A helical minibinder against a ribosomal-protein-alanine acetyltransferase

The target was a ribosomal-protein-alanine acetyltransferase from Bifidobacteriaceae, or possibly one domain of it: MSDSIQKASDSAQNESNGKAEALRRGGQAALPDSLVVRPLEESDLDAIAGLESDLFAEGAWSRDLVEEEVHSPTRTYLVVSDMADPSHPLAYGGFWFDGDDAELMTIGVDRAWQGRGIGKTLLRTLMDRARILKARRMLLEVRVDNDPALVLYRGLGFSILGIRKRYYQPGNVDAYTMSVDLGVRPGRKPAGFSLPVQPSADM

The starting design was a minibinder of 78 residues: SKEELKEKAKKLLEKIEKEQEKAKDQEEKDEIVEEYDEELDEIFQEINKQISSNEGGNDKELLELEFIISKLRRRNFP

Predicted structure:
């Protein structure tokens, strides 16, 4: 039931696989200043399908499924692009939104650029876009054995809601369902905002 | 109509779920979904047309059906 979440988990695992932990934000020249997060455009589709194939191989969405996904009316898709080389997006991701909740469908980062915080920046931006749409929370599913992705998601405020048993194949790997409330950003407060929050995650 | 489409989608999903309950493992569950690939695609496209209309875009049940069907169609191996 969450193929897109598995892809997001796998890409986040690759991103967190030691490189992002080893890099100092802002103090390393690992990321060009020209990187921008922007809406996915028609001209990106071939490049994104190429990244999809490279990152997920047998499990990759076909070019047609990628196009269908990004054109679905409930979707918001963003890419990370280098303004100096805009024809080669470095990352992509998107969510489904039903007027109340957002569900992260996929997130992928070019292998050559993993471990540098690009996935974290992209996911944070997706969460901000969901807040603009008035989403109450963002949900995702992730393999229980994807420790780097779990570290990433917890660092952005996601917490575990439950488990889907034997969800991923091969190996019958369980998935955590995780969520984050989007009304209050982790580690950040709007000016004048001080409401005590009764989090639904205690359920 | 929108209501007929929702009923058709729910009946298809129930049929798939019942067959999957008999499956031995996830591989068989995925094979069952593949048997319904054309039906799922047709319903998915019709649902998206309805969602793009003013009336369909507010229908929470239709949005949830679209989500469920899209997840079934997009399962990854490994």
């Amino acid at each position: 039931m969450s193929d897109s979440i598995q892809k997001a988990s796998d890409s986040a695992q690759n991103e967190s696989n030691g490189k992002a932990e080893a890099l100092r934000r802002g103090g390393q020249a690992a990321l060009p200043d020209s990187l921008v997060v922007r809406p996915l455009e028609e001209s990106d589709l071939d490049a994104i399908a190429g990244l999809e194939s490279d990152l997920f191989a047998e499990g990759a969405w076909s070019r047609d499924l990628v196009e269908e996904e990004v054109h679905s009316p409930t979707r918001t898709y963003l890419v990370v692009s280098d303004m100096a080389d805009p024809s080669h997006p470095l990352a992509y991701g998107g969510f489904w939104f039903d007027g109340d909740d957002a569900e992260l469908m996929t997130i992928g980062v070019d292998r050559a650029w993993q471990g540098r915080g690009i996935g974290k920046t992209l996911l944070r931006t997706l969460m901000d876009r969901a807040r603009i749409l008035k989403a109450r929370r963002m949900l995702l599913e992730v393999r229980v054995d994807n420790d780097p992705a779990l570290v990433l998601y917890r660092g952005l405020g996601f917490s575990i809601l439950g488990i889907r048993k034997r969800y991923y194949q091969p190996g019958n790997v369980d998935a955590y369902t995780m969520s984050v409330d989007l009304g209050v950003r982790p580690g950040r407060k709007p000016a004048g905002f001080s409401l005590p929050v009764q989090p639904s995650a205690d359920m | 109509s929108k209501e007929e489409l929702k009923e058709k989608a729910k009946k298809l999903l129930e049929k798939i779920e019942k067959e999957q309950e008999k499956a031995k493992d996830q591989e068989e569950k995925d094979e069952i979904v593949e048997e319904y690939d054309e039906e799922l695609d047709e319903i998915f496209q019709e649902i998206n047309k309805q969602i793009s209309s003013n009336e369909g875009g507010n229908d929470k049940e239709l949005l949830e059906l679209e989500f469920i069907i899209s997840k079934l169609r997009r399962r990854n191996f490994p």

The site on the target was rich in acidic residues. Its helical part carried L65, E68 and E69, while strands contributed R75, W96, D100, E103, M105 and E141, and loops supplied the stretch from E58 to W61, along with P73, T74 and D98. The binder lay against this surface with its second and third helices. All structures and binding outcomes here came from computation, and none was measured in an assay. Each variant was made from, and compared with, the best design then available, called the parent.

The first variant, F77->R, changed a phenylalanine in the binder's terminal loop that only grazed target E58 and G59. The predicted effect was positive, and the variant became the parent. The arginine formed a salt bridge with target E52, hydrogen-bonded to the backbone of G59 and lay against G59, A60 and W61. A long side chain with a charged, hydrogen-donating tip probably made use of polar groups that a phenyl ring could not.

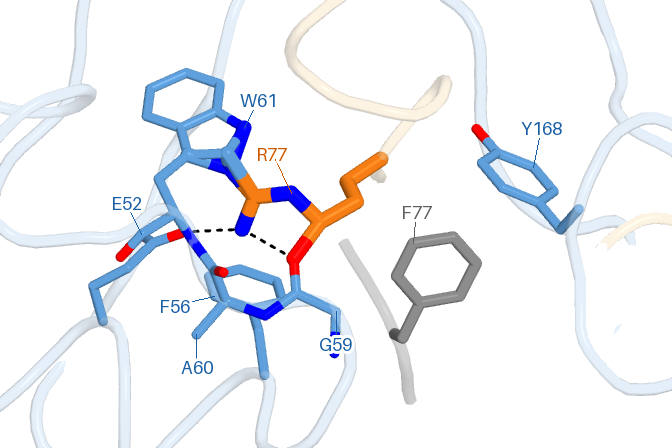
F77->R, with the old side chain in gray, the new one in orange, and target residues including E52, G59 and W61 in blue. Only one of the repeated predictions is pictured each time, with dashes for its possible hydrogen bonds; the text follows the consensus of the predictions, so the two can differ.

In F44->M/K60->L/E66->A, all three replaced residues had touched the target. Binder F44 had rested on target E68, K60 had lain on target D98 and paired with D100, and E66 had paired with target R75 while hydrogen-bonding to T74 and W96. The variant was predicted to bind far worse and could not be placed reliably on the target. Losing the polar groups at 60 and 66 was a plausible cause, although no single mutation could be blamed.

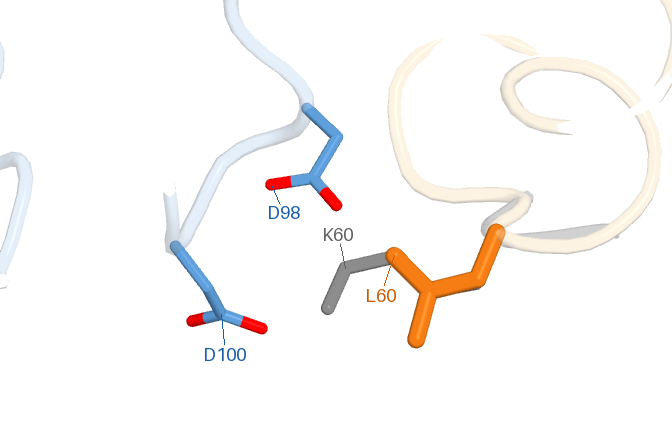
K60->L, overlaid on the parent's pose beside target D98 and D100.

L63->H/K71->W altered a leucine that sat against target D98 and a lysine at the edge of contact with target M105, E141 and Y167. Its predicted effect was strongly negative. No dependable binding mode emerged, so there were no new contacts to read. A bulky indole may have fitted poorly where a flexible cation had approached an acidic patch, or histidine may have been a poor substitute for leucine.

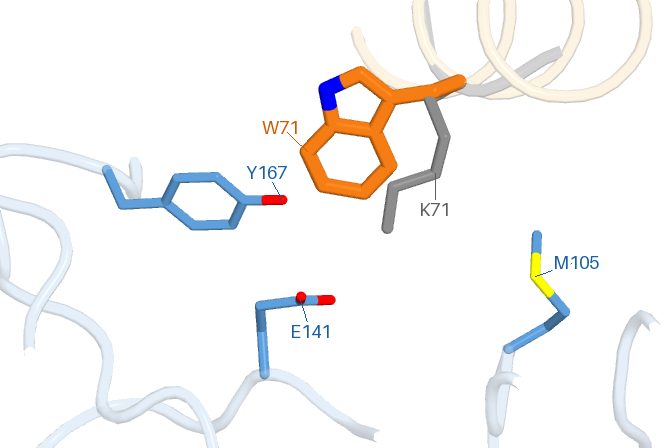
K71->W, overlaid on the parent's pose near target M105, E141 and Y167.

F44->R replaced the ring that rested on target E68. Predicted binding was essentially unchanged, and the parent was retained. The arginine kept that packing and added a salt bridge to the same glutamate. The binder also shifted, so that its R74 reached the backbone of target L65 and its R77 met target F56, while its I51 left target T74. The new ion pair may have done little more than repay the cost of shedding water.

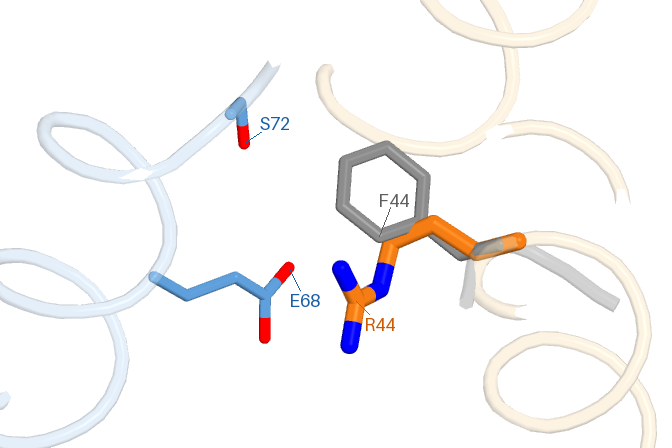
F44->R beside target E68 and S72.

E66->I/F67->L changed adjacent residues in the third helix. The glutamate had bonded to target T74, R75 and W96, and the phenylalanine had covered target W96, E103 and M105. This variant was predicted to bind much worse, and its position on the target was uncertain. Isoleucine could offer target R75 neither a charge nor a side-chain hydrogen bond, which suggested one reason for the loss.

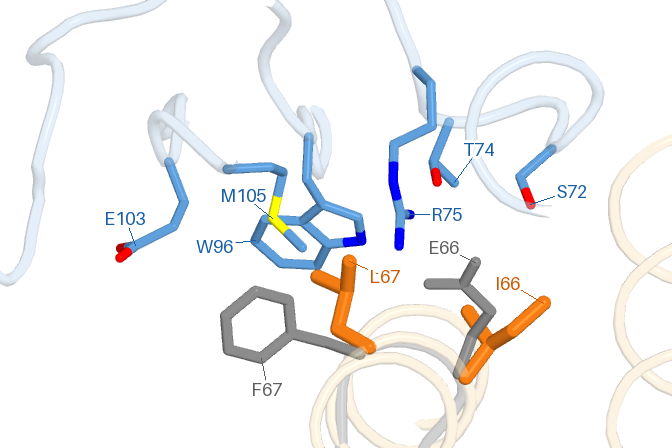
E66->I/F67->L, overlaid on the parent's pose with target T74, R75, W96, E103 and M105.

E66->N/F67->L replaced the same two residues, the partners of target R75 and of the patch around W96. The predicted effect was positive, and both mutations were carried forward. Binder N66 hydrogen-bonded to target R75, and L67 kept the phenylalanine's packing partners. In a shifted pose, binder L63 gained a backbone hydrogen bond to target W96, S70 bonded to target E69, and K71 settled against target E103. Binder R74 was no longer close to the like charge of target R75, although I51 lost target T74. Since this variant differed from the preceding one only at 66, asparagine was clearly preferred to isoleucine there, probably for its hydrogen bond. Whether the leucine itself helped remained unknown.

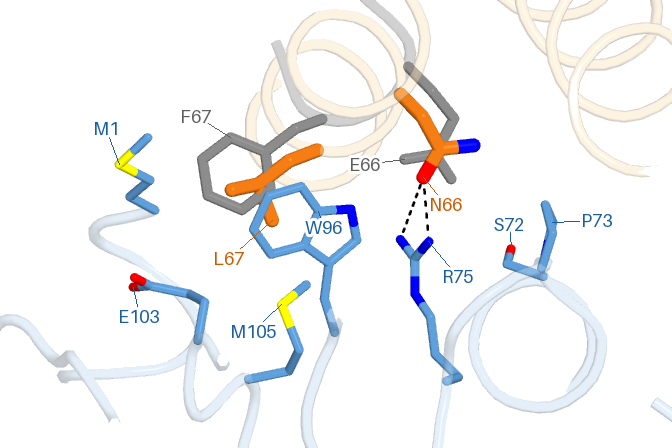
E66->N/F67->L with target R75, W96, E103 and M105.

L63->F/R77->L came next. The parent's L63 touched target T74 and D98, and its R77 paired with target E52 while lying along F56, G59 and W61. The double mutant was predicted to bind far worse. The pose moved, and the phenylalanine kept the backbone bond to target W96 while adding packing against W96 and F97, but binder L77 found no lasting partner. Losing the arginine's contacts was the likelier explanation, though strain from the larger ring could not be excluded.

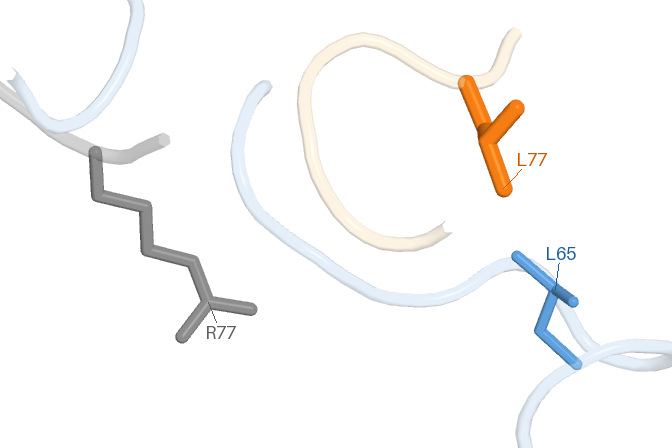
R77->L, with the parent overlaid on the new pose and target L65 drawn.

F44->L/I51->F/P78->Q changed the binder residues resting on target E68 and P73, together with a terminal proline that had no persistent contact. The predicted effect was sharply negative. Binder L44 only brushed target E68, F51 stayed on target P73, and Q78 made a backbone hydrogen bond to target Y168. The bond between binder S70 and target E69 disappeared. That loss and the thinner packing at 44 may have contributed, but the contacts did not fully explain so large a decline.

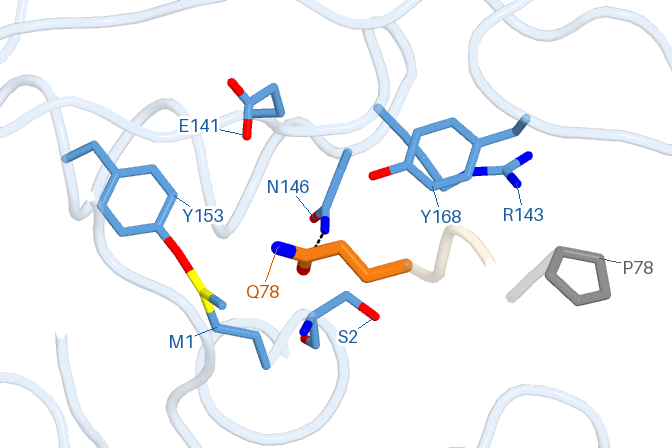
P78->Q, with the parent overlaid on the new pose and target residues including E141, R143 and Y168.

L63->H/R74->K/P78->H replaced the leucine against target T74 and D98, the free terminal proline, and an arginine that lay on target W61 and L65, bonded to the L65 backbone and paired with E68. The variant was predicted to bind much worse, with no trustworthy placement. Every variant that replaced binder L63 had now fared badly, which hinted that leucine suited the position, but each had carried other mutations too.

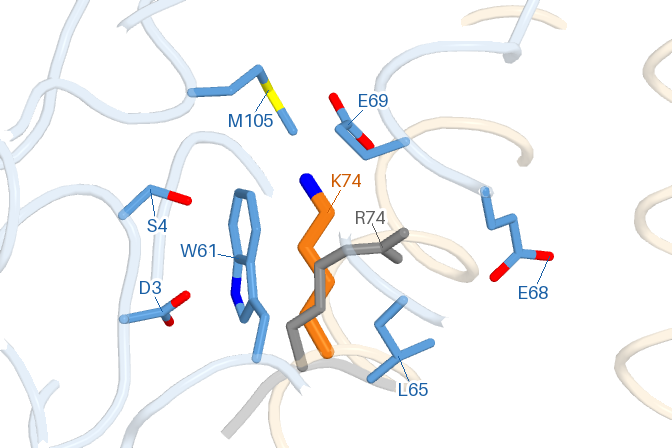
R74->K near target W61, L65, E68 and E69.

K60->Q removed the charge from the lysine that lay on target D98 and paired with D100. The predicted effect was negative. Glutamine hydrogen-bonded to the backbone of target D98, but the salt bridge was gone. Beside these acidic residues, a neutral hydrogen bond apparently could not stand in for a positive charge.

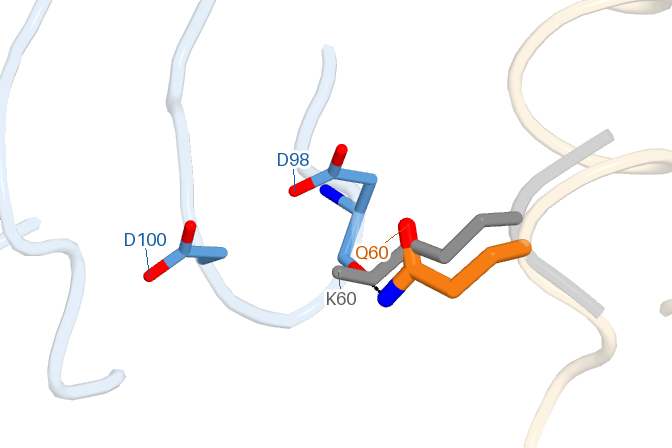
K60->Q beside target D98 and D100.

K71->R exchanged one cation for another, where the lysine had leaned on target E103 and M105 and formed salt bridges with E103 and E141. This variant was predicted to bind worse. Arginine preserved the salt bridges but lost target M105, and binder L67 lost its contact with target E103. Charge alone was therefore not enough, and the broader guanidinium group probably disturbed packing that the slimmer lysine allowed.

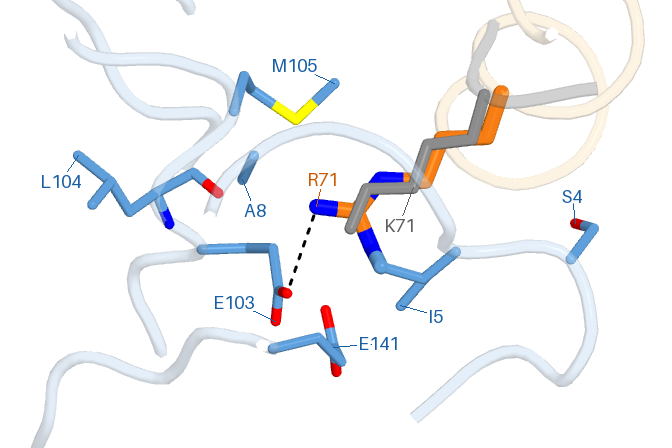
K71->R among target E103, M105 and E141.

D41->K/R74->L/P78->L changed an aspartate close to the like charge of target E68, the arginine that engaged target W61, L65 and E68, and the unengaged proline. It was predicted to bind better and became the parent. In the adjusted pose, binder K41 made only glancing contact with target E68, L74 kept the packing on target W61 and L65 without the arginine's polar bonds, and L78 had no stable partner. Relief of repulsion at 41 and a nonpolar fit at 74 were both plausible reasons, but their contributions could not be separated.

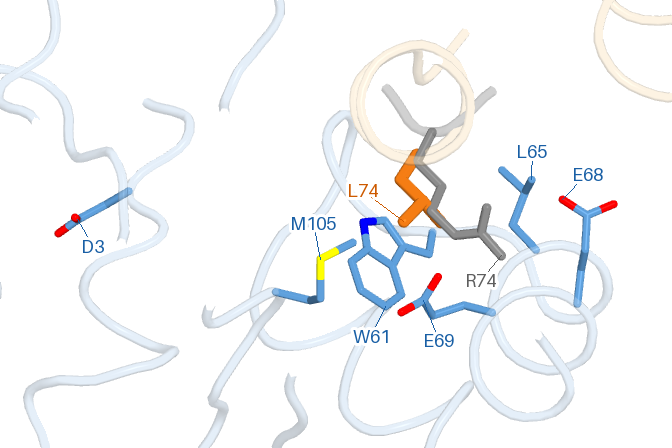
R74->L with target W61, L65, E68 and E69.

E35->K reversed a charge in the second helix, at a residue with no sustained target contact. The predicted effect was neutral, and the mutation was not kept. Although the pose shifted, the lysine found no partner either, suggesting that added positive charge did little for this acidic site unless suitably placed.

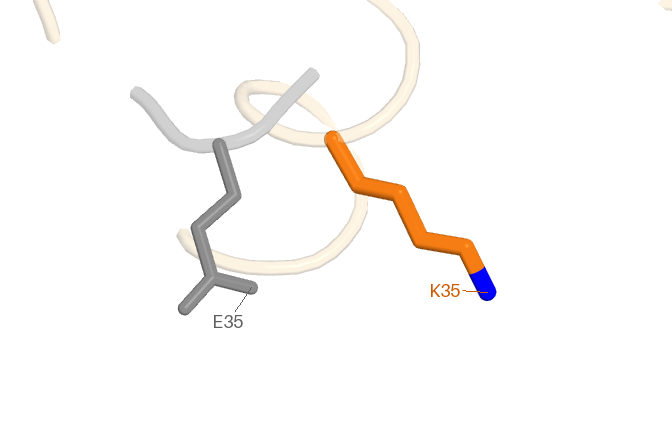
E35->K, with no target residue close enough to draw.

D37->E lengthened another acidic side chain of that helix, also without a regular partner on the target. The variant was predicted to bind about as well as the parent, which stayed in place. The binder moved, but the glutamate remained unengaged, so its extra methylene presumably had nothing to reach.

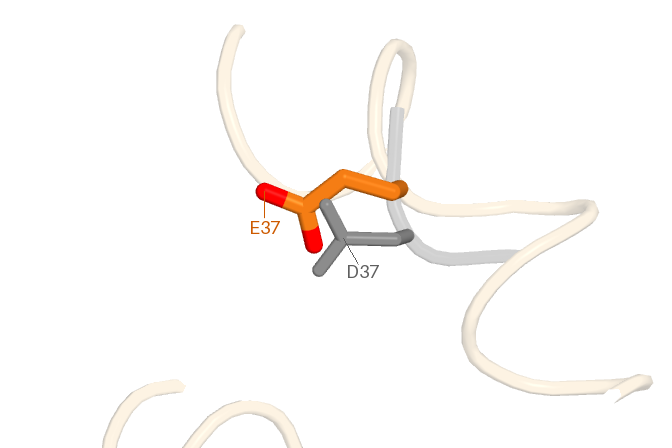
D37->E, with no target residue within drawing range.

N54->G removed a side chain from a binder loop that had no steady hold on the target. Predicted binding hardly changed, and the parent stood. The glycine likewise stayed out of contact in a shifted pose, and any added flexibility seemed neither to help nor to hinder.

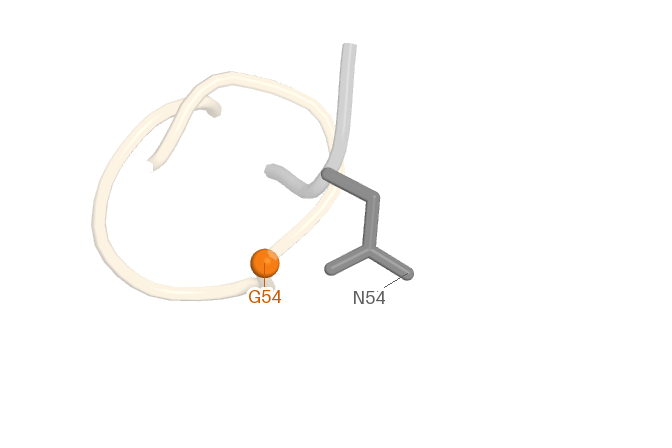
N54->G, with no target residue nearby to show.

N54->G/L74->K combined that loop mutation with replacement of the leucine on target W61 and L65. The predicted effect was negligible, and neither mutation was adopted. Binder G54 remained free, while K74, in an altered pose, kept target W61 and traded L65 for packing and a salt bridge with E69. Because the glycine alone had been neutral, the ion pair appeared roughly to offset the lost nonpolar contact.

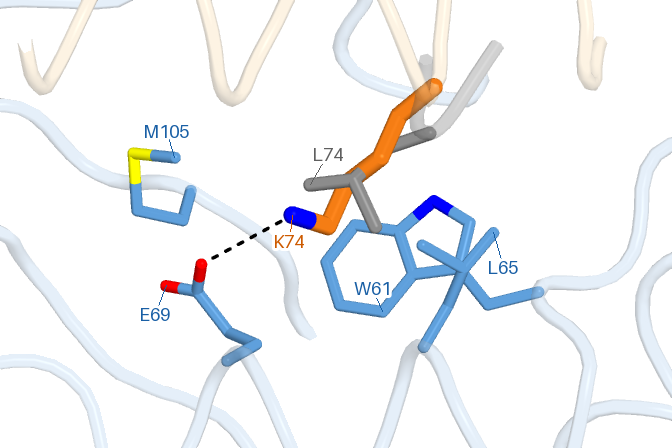
L74->K with target W61, L65, E69 and M105.

Q50->F/N54->G/L74->K made the same two changes and also replaced a second-helix glutamine that lacked a lasting target contact. It was predicted to bind much like the parent and was set aside. The pose shifted, and binder K74 again met target W61 and E69. Neither F50 nor G54 of the binder engaged the target, so the added ring probably buried no useful surface.

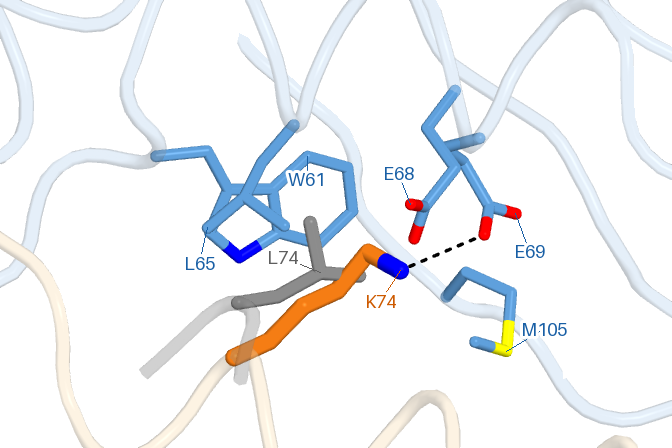
L74->K in the triple mutant, near target W61, L65, E68 and E69.

Q26->M/S70->D changed a glutamine that skimmed target P170 and G171 and a serine that hydrogen-bonded to target E69 and R75. There was no appreciable predicted effect, and the parent was kept. Binder M26 rested on target Q169, while D70 paired with target R75 but came close to the like charge of E69. As the pose moved, binder N48 gained a hydrogen bond to target S72, and binder L63 lost its backbone bond to target W96. The gains and losses apparently cancelled.

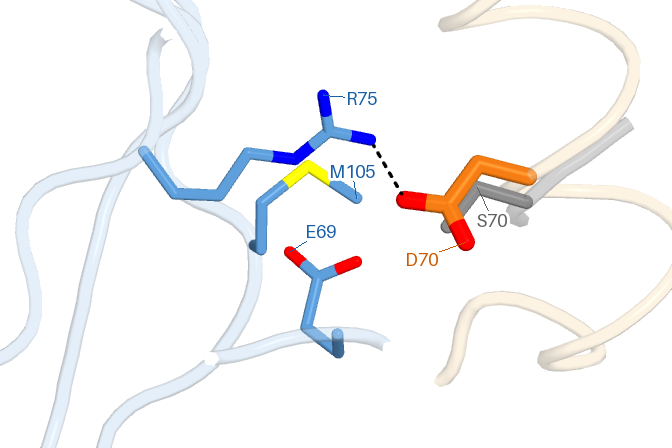
S70->D with target E69, R75 and M105.

The best design overall carried D41->K/E66->N/F67->L/R74->L/F77->R/P78->L. It was predicted to bind far better than the starting design, and its interface was modelled with confidence.

Its sequence was: SKEELKEKAKKLLEKIEKEQEKAKDQEEKDEIVEEYDEELKEIFQEINKQISSNEGGNDKELLELNLIISKLRLRNRL

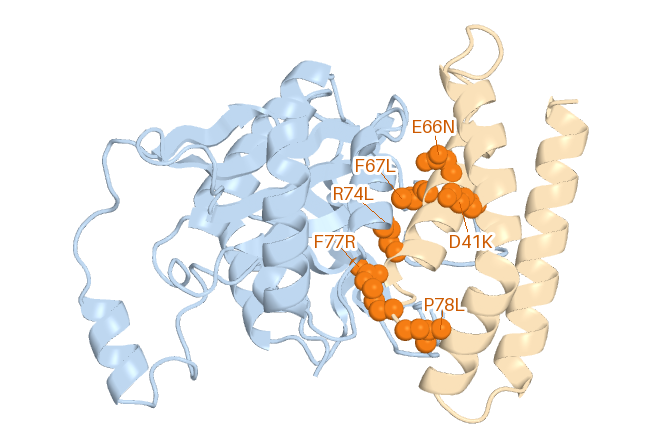
The whole final complex, with the target in pale blue, the binder in pale orange and the side chains that differ from the start as orange spheres.

Taken together, the predictions favored a binder whose third helix carried most of the interface and matched each patch of the target in turn. Lysine was preferred to glutamine at 60, beside target D98 and D100, and to arginine at 71, beside target E103, M105 and E141. Target R75 was well served by polar partners, with asparagine at binder position 66 and serine or aspartate at 70. Leucines at 63 and 67 covered the target surface around T74, W96, D98 and M105. At 74, leucine and lysine did about equally well, and both kept contact with target W61.

Outside that helix, the predictions favored arginine at 77 against the target loop around G59, although its salt bridge to target E52 was absent from the final model. Binder F44, N48 and I51 provided supporting contacts on target E68 and P73, with arginine tolerated at 44, and the best design no longer placed an acid at 41 next to target E68. Mutations away from the interface offered little. The changes to avoid were removing the charge at 60, enlarging the lysine at 71 and putting a nonpolar side chain at 66, and, on the weaker evidence of combined mutations, introducing a ring at 63 or a leucine at 77.